# Substitutions in an antibody Fv directed at 8-oxo-dGTP diphosphatase

The starting design is an antibody Fv modelled against a Planctomycetota 8-oxo-dGTP diphosphatase. All structures and binding outcomes here come from computation, not measurement.

Target: MPATIAAVAIARTGPSGRPEWLVAQRLPAATFGGFWEWPGGKVEPGESGAQAAARELFEEVGVRVAALDLRPVGTPLHAGPIVLELFWTMAPRDAAPRAIGCAQVRWVQASELVGLTFPPANAPLTERIVALDRLITS

Starting design: VH: QVQLQESGPGLVAPSQSLSITCTVSGFSIEYQALNWVRQPPGKGLEWLGMILSNGFTYYNSALKSRLSISKDNSKSQVFLKMNSLHTDDTARYYCARSVFNSLGYWGQGTTLTVSS VL: DIVLTQSPASLSASVGETVTITCRASGNAGGYVAWYQQKQGKSPQLLVYYANRLADGVPSRFSGSGSGTQYSLKINSLQPDDFGSYYCQHTDAVPQTFGGGTKLEIK

The two are predicted to dock like this:
């Protein structure tokens, strides 16, 4: 049975007027400890991908978004028995991310994002977010 | 603009220690990992290790007992140290930064010769 | 640790020819293979990441392919600037091992 993983990228408008994307750093004791990741996790029974992404975002960094506001980024990625769904939205204006299920959180521009080290499952998602950043930047 | 530059001693005697510095600009090592790679004359590339943003290090298992990677975020510098040198450690030493988990930015490298 | 075996170790070809260099992994690399070009006396340059994605600025005559344990770099219509050494690298996890290299020489 394929497992579905849902992940979410939230953006804010940074001081330069360019988007900044929220990334989380994995806990030192975790697999790939110290690598960066997009908030996300397994889709639970009875949950949509967008609902899972919204739930995981809150659990990991304490930011609330409505699942209905999440937009897909491309089609689902298939990696053997795993299906990866990626969503995005603008962060709430008052978002105050915290390191709840991770070592730290950071807002980063796409130019820095490409240089961060992600676990293999997350790395293709980062490529998609960088492409999205180019589309929404005039 | 991303730049990396290695500097080191050039010539070292056997049994001594190596210290090479990678100085970077255009990105922050506080948040991004840095890799070390070496290349003996006329031979291929050998990954030596990396230091992650949080300071954790991963090393080539064959060399782990002799390697130490550290950094100083405020100086934008990463340090490679290698103990108990012998002539087989003669190589060009590179530092490199990732692009999509692959080594997209390389320094020009610095040559280390280990000779008595 | 995954061991990468490149073949051939050296290759002679003429400008305009098409060549293929292979990289065999000792275990499933999951498509996390990068390719590098190194011209004589220069630092390596990234050509391909994730087995088949071209890095920025790389001409479309370069292409990567493969999955599992078998990966290839294809260079169509060789140009004079393409001669040098080529390396594959496993980028999935640590350690990030390199293949032994392939030297591409002008015939």
């Amino acid at each position: 049975m394929p497992a579905t993983i849902a992940a979410v990228a939230i953006a804010r408008t940074g001081p330069s007027g360019r988007p900044e994307w929220l990334v989380a750093q994995r806990l030192p004791a975790a697999t790939f400890g110290g690598f960066w990741e997009w908030p996300g996790g397994k889709v639970e029974p009875g949950e949509s991908g967008a609902q899972a992404a919204a739930r995981e975002l809150f659990e990991e960094v304490g930011v609330r978004v409505a699942a209905l506001d999440l937009r897909p980024v491309g089609t689902p990625l298939h990696a053997g028995p795993i299906v990866l769904e990626l969503f995005w939205t603008m962060a709430p204006r008052d978002a105050a991310p915290r390191a709840i299920g991770c070592a730290q959180v950071r807002w980063v521009q796409a130019s820095e994002l490409v240089g961060l080290t992600f676990p293999p499952a997350n790395a293709p998602l980062t490529e998609r977010i960088v492409a999205l950043d180019r589309l929404i930047t005039s | 603009q991303v730049q990396l530059q290695e500097s080191g001693p050039g010539l070292v005697a056997p049994s001594q220690s190596l210290s090479i510095t990678c100085t970077v600009s255009g990105f922050s090592i506080e948040y991004q990992a840095l890799n070390w790679v070496r290349q003996p004359p006329g031979k291929g590339l050998e990954w030596l290790g990396m230091i992650l943003s949080n300071g954790f290090t991963y090393y080539n298992s064959a060399l782990k007992s002799r390697l130490s990677i550290s950094k100083d975020n405020s100086k934008s510098q990463v340090f490679l140290k290698m103990n108990s040198l012998h002539t087989d450690d003669t190589a060009r030493y590179y530092c490199a930064r990732s692009v999509f988990n692959s080594l997209g930015y390389w320094g020009q490298g610095t040559t280390l010769t280990v000779s008595s | 640790d995954i061991v990468l075996t490149q073949s051939p170790a050296s290759l002679s070809a003429s400008v305009g020819e098409t060549v293929t260099i292979t990289c065999r992994a000792s275990g499933n690399a999951g498509g996390y293979v990068a390719w590098y070009q190194q011209k004589q006396g220069k630092s390596p340059q990234l050509l391909v990441y994730y087995a088949n994605r071209l890095a920025d600025g790389v001409p479309s005559r370069f292409s990567g392919s493969g999955s599992g344990t078998q990966y290839s770099l294809k260079i169509n219509s060789l140009q004079p600037d393409d001669f040098g050494s080529y390396y594959c690298q496993h980028t999935d996890a640590v350690p990030q091992t390199f293949g032994g290299g392939t030297k591409l020489e002008i015939k």

Residues are numbered sequentially along each chain. Heavy CDR-H1 and CDR-H2 cover the target strand carrying Gly34, Phe35 and Trp36, while CDR-H3 lies against target Val114 to Phe118 and the helix bearing Glu127. The light chain meets target Phe32, Pro120, Ala123 and Glu127.

## Heavy Ser98→Gly

The predicted outcome of heavy Ser98→Gly is a large improvement in target engagement. This CDR-H3 serine only grazes target Val114, Gly115 and Thr117. With glycine, neighbouring heavy Val99 packs against target Val114, suggesting that extra room or flexibility lets the loop settle. The substitution is carried forward.

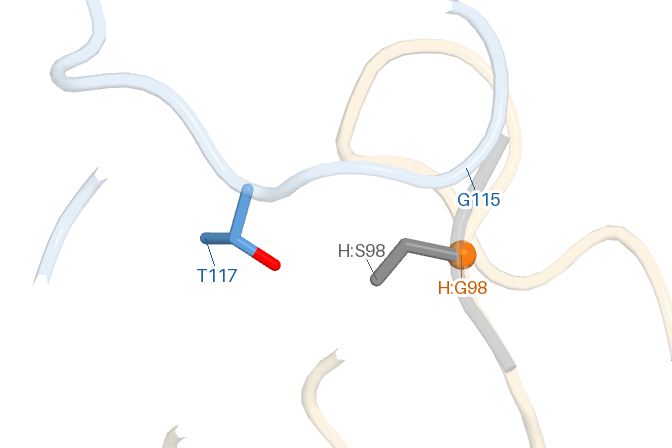
Heavy Ser98→Gly near target Gly115 and Thr117, with the old side chain gray, the new orange and the target blue. Each close-up shows one of several predicted models, with close polar atoms joined by dashes; the text counts only contacts that most of the models share.

## Heavy Tyr31→Arg/Ser53→Trp and light Tyr49→Ser

By the model's reckoning, this variant binds far more weakly than the best design so far. Beforehand, heavy Tyr31 packs on target Trp36 and Arg106, heavy Ser53 hydrogen-bonds to target Gln25, and light Tyr49 to target Glu127. The variant has no reliably modelled placement, so its contacts cannot explain the loss.

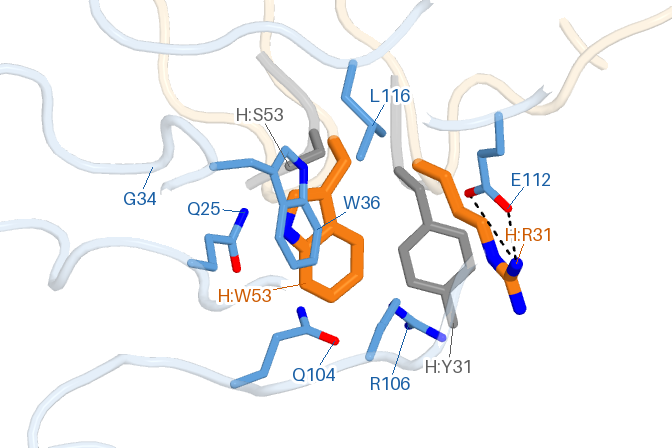
Heavy Ser53→Trp/Tyr31→Arg with target Gln25, Trp36 and Arg106.

## Heavy Tyr31→Leu/Gln32→Ile/Phe100→Tyr

Together, these substitutions improve predicted binding. In CDR-H1, Leu31 keeps the backbone hydrogen bond and packing of tyrosine and also reaches target Val108, a plausible partner for an aliphatic side chain. Ile32 lies on target Gly115, as glutamine does. In CDR-H3, Tyr100 retains the phenylalanine contacts except target Val130. All three are kept, though none can be credited individually.

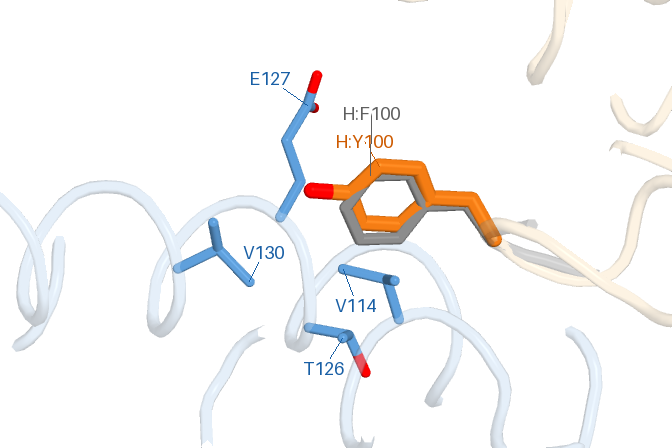
Heavy Phe100→Tyr with target Val114, Thr126, Glu127 and Val130.

## Heavy Ile32→Tyr/Asn101→Gly and light Tyr50→Ala

Against the best design so far, this combination is predicted to give a poorer binder. Heavy Tyr32 adds packing on target Glu112 and Leu116 and a hydrogen bond to the Glu112 backbone. However, heavy Gly101 and light Ala50 (CDR-L2) give up hydrogen bonds to the target backbone at Phe118 and Ala123, respectively, along with their packing. These losses probably outweigh the gain.

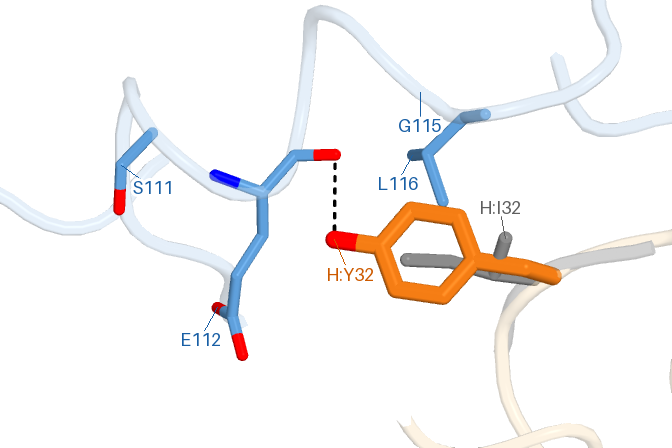
Heavy Ile32→Tyr with target Glu112, Gly115 and Leu116.

## Heavy Arg97→Pro/Val99→Leu and light Tyr32→Ile

With these substitutions, the Fv likely ranks far below the best design so far. In that design, heavy Arg97 and Val99 only brush the target, while light Tyr32 (CDR-L1) packs on target Pro120 and Pro124. Proline may distort the base of CDR-H3, but the variant's placement is too uncertain to establish a cause.

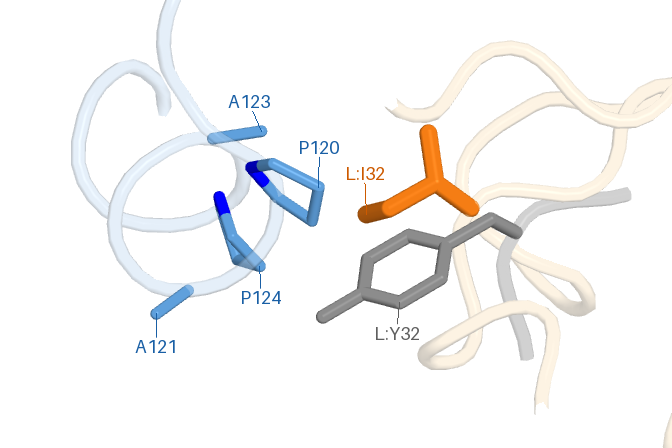
Light Tyr32→Ile with target Pro120 and Pro124.

## Heavy Asn54→His and light Tyr32→Leu/Tyr49→Lys

For this variant, predicted affinity roughly matches the best design so far. Heavy His54 (CDR-H2) gains a hydrogen bond to target Gln104, and light Lys49, a framework residue, replaces the tyrosine contacts to target Glu127 with a salt bridge. Light Leu32 still packs on target Pro120 but loses the hydrogen bond to its backbone and the Pro124 contact. Gains and losses may cancel, and nothing is carried forward.

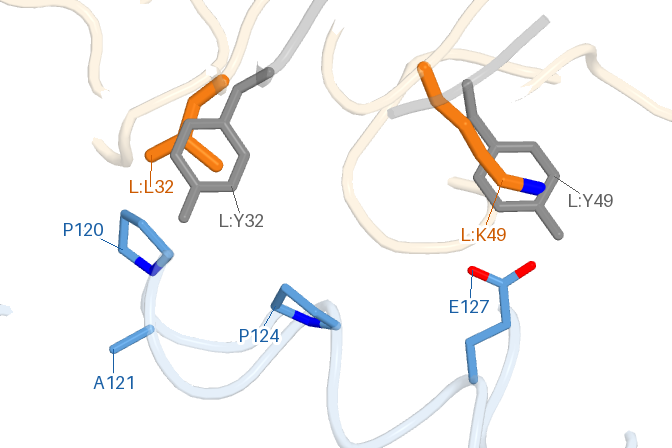
Light Tyr32→Leu/Tyr49→Lys with target Pro120, Pro124 and Glu127.

## Heavy Leu31→Ala/Tyr100→Met and light Tyr32→Trp/Tyr49→Trp

The computed outcome of this set is a large loss. Heavy Met100 preserves the tyrosine contacts, but heavy Ala31 no longer packs on target Trp36 or Val108. The light tryptophans lose hydrogen bonds to target Pro120 and Glu127. Heavy Asn101 and light Tyr50 also release target Ala123, perhaps displaced by the larger rings.

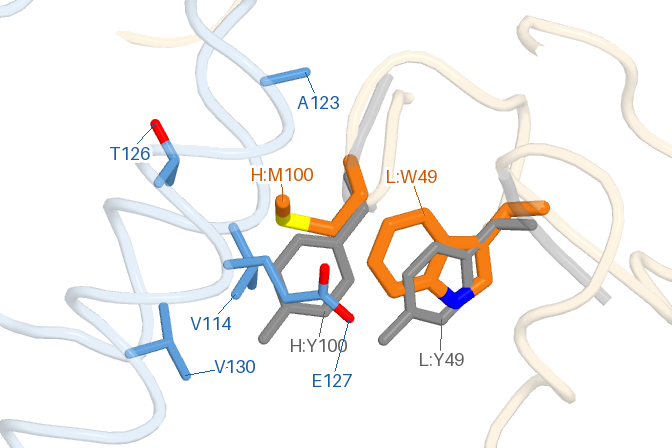
Heavy Tyr100→Met and light Tyr49→Trp with target Val114, Thr126 and Glu127.

## Heavy Leu31→Trp/Ala33→Ile/Gly98→Pro

The model rates this variant a much weaker binder than the best design so far. Trp31 reaches target Gln104 but loses Val108 and the backbone hydrogen bond to Trp36. Ile33 gains packing on target Thr117, while heavy Asn101 leaves target Ala123. Pro98 makes only marginal contact and may stiffen a loop that benefits from glycine.

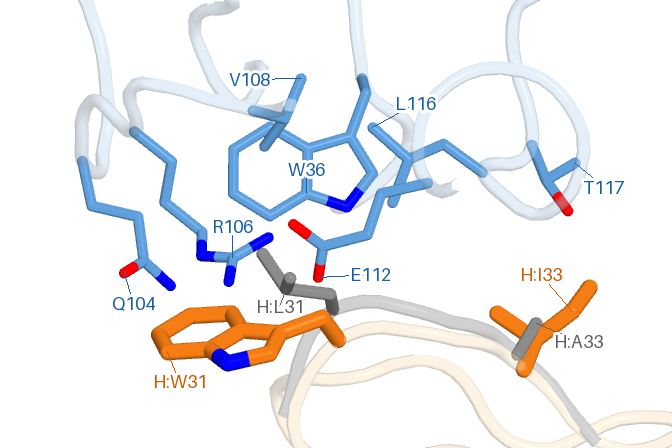
Heavy Leu31→Trp/Ala33→Ile with target Trp36, Gln104, Val108 and Thr117.

## Heavy Met50→Tyr/Tyr58→Trp/Tyr100→Leu/Asn101→Met

These substitutions greatly weaken predicted binding. In CDR-H2, Trp58 loses the packing on target Phe35, which heavy Tyr50 merely skims. Leu100 loses target Thr126. Met101 packs on target Thr117 but lacks the amide that bonds to the Phe118 backbone, and light Tyr50 releases target Ala123. A new salt bridge from light Asp56 to target Arg134 apparently does not compensate.

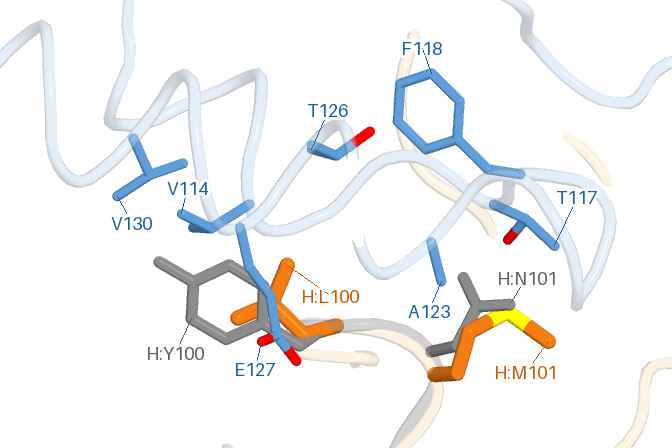
Heavy Tyr100→Leu/Asn101→Met with target Thr117, Phe118 and Thr126.

## Heavy Glu30→Pro/Leu31→Phe/Leu52→Tyr

Relative to the best design so far, this trio is expected to leave a far poorer binder. Pro30 loses the faint glutamate contacts with target Trp36 and Arg106, and Phe31 loses target Val108. Tyr52 keeps target Gly34 and Phe35 and adds Thr117. These modest shifts do not explain so large a drop.

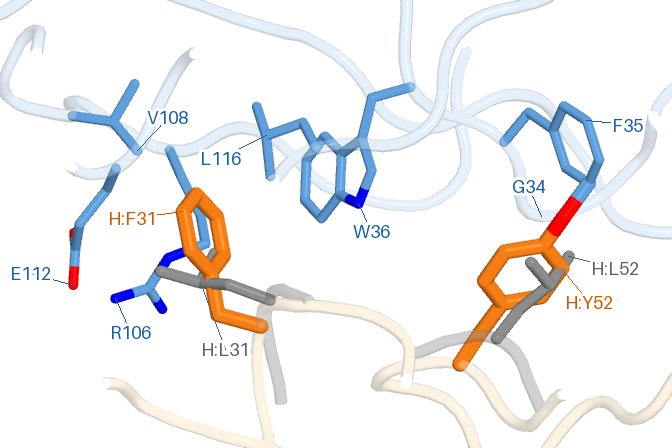
Heavy Leu31→Phe/Leu52→Tyr with target Phe35, Trp36 and Val108.

## Light Gly30→Leu

With light Gly30→Leu, the Fv likely ranks alongside the best design so far. This CDR-L1 glycine has no persistent target contact, and leucine only grazes target Gly80, so the position appears peripheral. Glycine is retained.

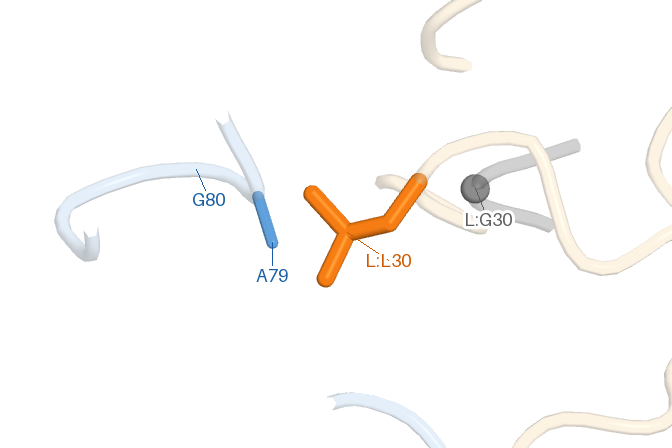
Light Gly30→Leu with target Ala79 and Gly80.

## Heavy Asn54→Gln/Tyr100→Ile and light Tyr49→His/Tyr50→Glu

For this combination, predicted affinity falls below the best design so far. Heavy Gln54 reaches target Gln104, but heavy Ile100 loses target Thr126 and light His49 loses the hydrogen bond to target Glu127. Light Glu50 gives up the contacts with target Ala123 and Pro124 and places a negative charge near Glu127, which probably repels it.

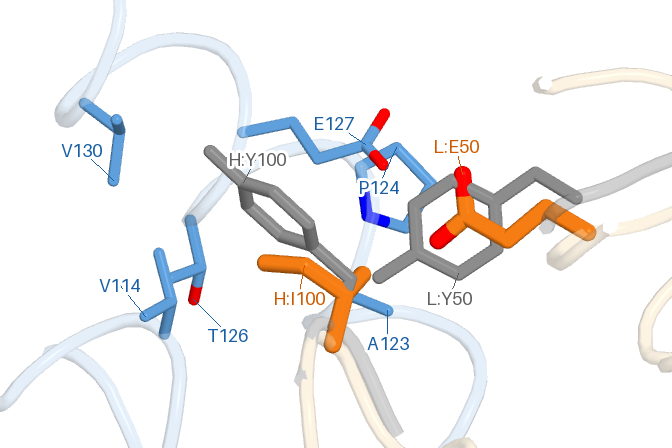
Heavy Tyr100→Ile and light Tyr50→Glu with target Ala123, Thr126 and Glu127.

## Heavy Leu34→Val/Leu52→Val/Asn54→Ser and light Val94→Leu

The modelled outcome of these substitutions is an improvement. Heavy Val34 stays off the target, and heavy Val52 and Ser54 keep their predecessors' contacts. Light Leu94 (CDR-L3) packs on target Phe32 and Phe35, which valine does not reach. Heavy Met50 also gains target Phe35, and heavy Tyr58 gains Phe32. Fuller burial of these rings may explain the gain, although no substitution is isolated. All four are carried forward.

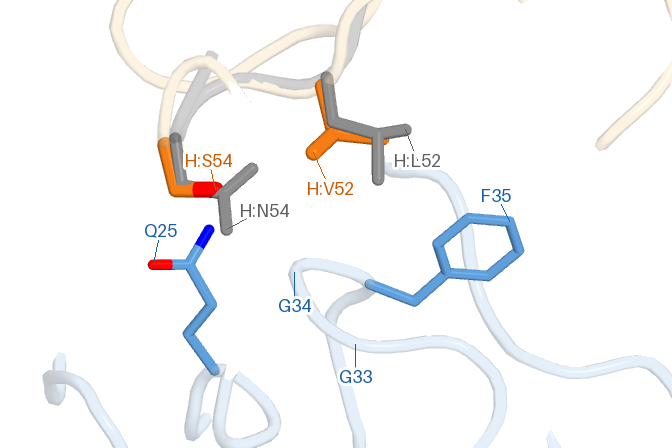
Heavy Leu52→Val/Asn54→Ser with target Gln25, Gly34 and Phe35.

## Light Ala29→Val/Gly30→Leu/Tyr32→Phe

By the model's estimate, this CDR-L1 variant binds about as well as the best design so far. Val29 stays off the target, while Leu30 packs on target Ala79 and Gly80. Phe32 keeps the packing on target Pro120 and Pro124 without the hydrogen bond, suggesting that the hydroxyl is dispensable here. These substitutions are not kept.

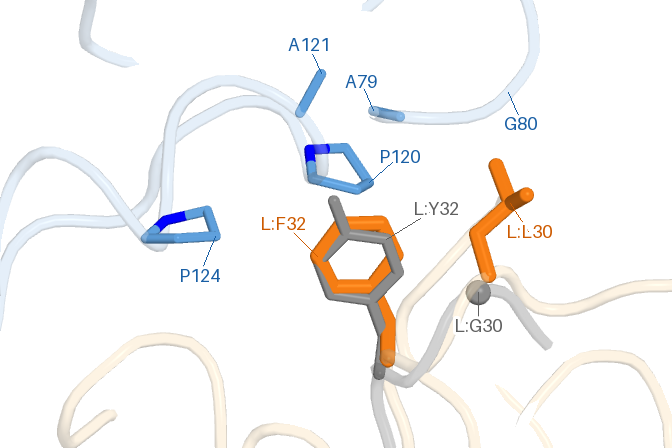
Light Tyr32→Phe/Gly30→Leu with target Ala79, Gly80, Pro120 and Pro124.

## The final design and what the predictions favor

The best design overall carries heavy Tyr31→Leu/Gln32→Ile/Leu34→Val/Leu52→Val/Asn54→Ser/Ser98→Gly/Phe100→Tyr and light Val94→Leu. It is predicted to bind far better than the start, with a confidently modelled interface.

Final design: VH: QVQLQESGPGLVAPSQSLSITCTVSGFSIELIAVNWVRQPPGKGLEWLGMIVSSGFTYYNSALKSRLSISKDNSKSQVFLKMNSLHTDDTARYYCARGVYNSLGYWGQGTTLTVSS VL: DIVLTQSPASLSASVGETVTITCRASGNAGGYVAWYQQKQGKSPQLLVYYANRLADGVPSRFSGSGSGTQYSLKINSLQPDDFGSYYCQHTDALPQTFGGGTKLEIK

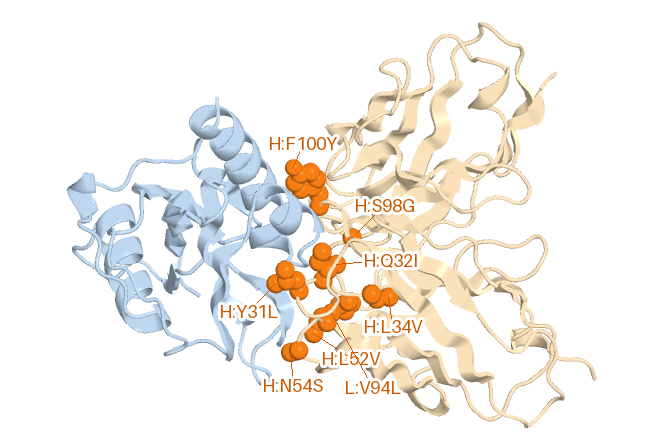
The final complex, with the target pale blue, the binder pale orange and side chains that differ from the start as orange spheres.

The predictions favor glycine at heavy 98, the only gain traced to a single substitution. The other preferences are inferred from combinations. Target Trp36 and Val108 suit a medium aliphatic side chain at heavy 31, and target Phe32 and Phe35 suit hydrophobic cover from heavy Met50, Val52 and Tyr58 and light Leu94. An aromatic ring at heavy 100 spans target Val114, Thr126 and Glu127.

Heavy Asn101 and light Tyr50 supply hydrogen bonds to the target backbone at Phe118 and Ala123, and every variant replacing either is predicted to bind worse. Target Pro120 accepts tyrosine, phenylalanine or leucine at light 32, while target Glu127 suits donors or positive charges, such as light Tyr49 or Lys49 and Arg53. The predictions argue against an acidic residue near target Glu127 and, more tentatively, against proline or tryptophan at the positions tried.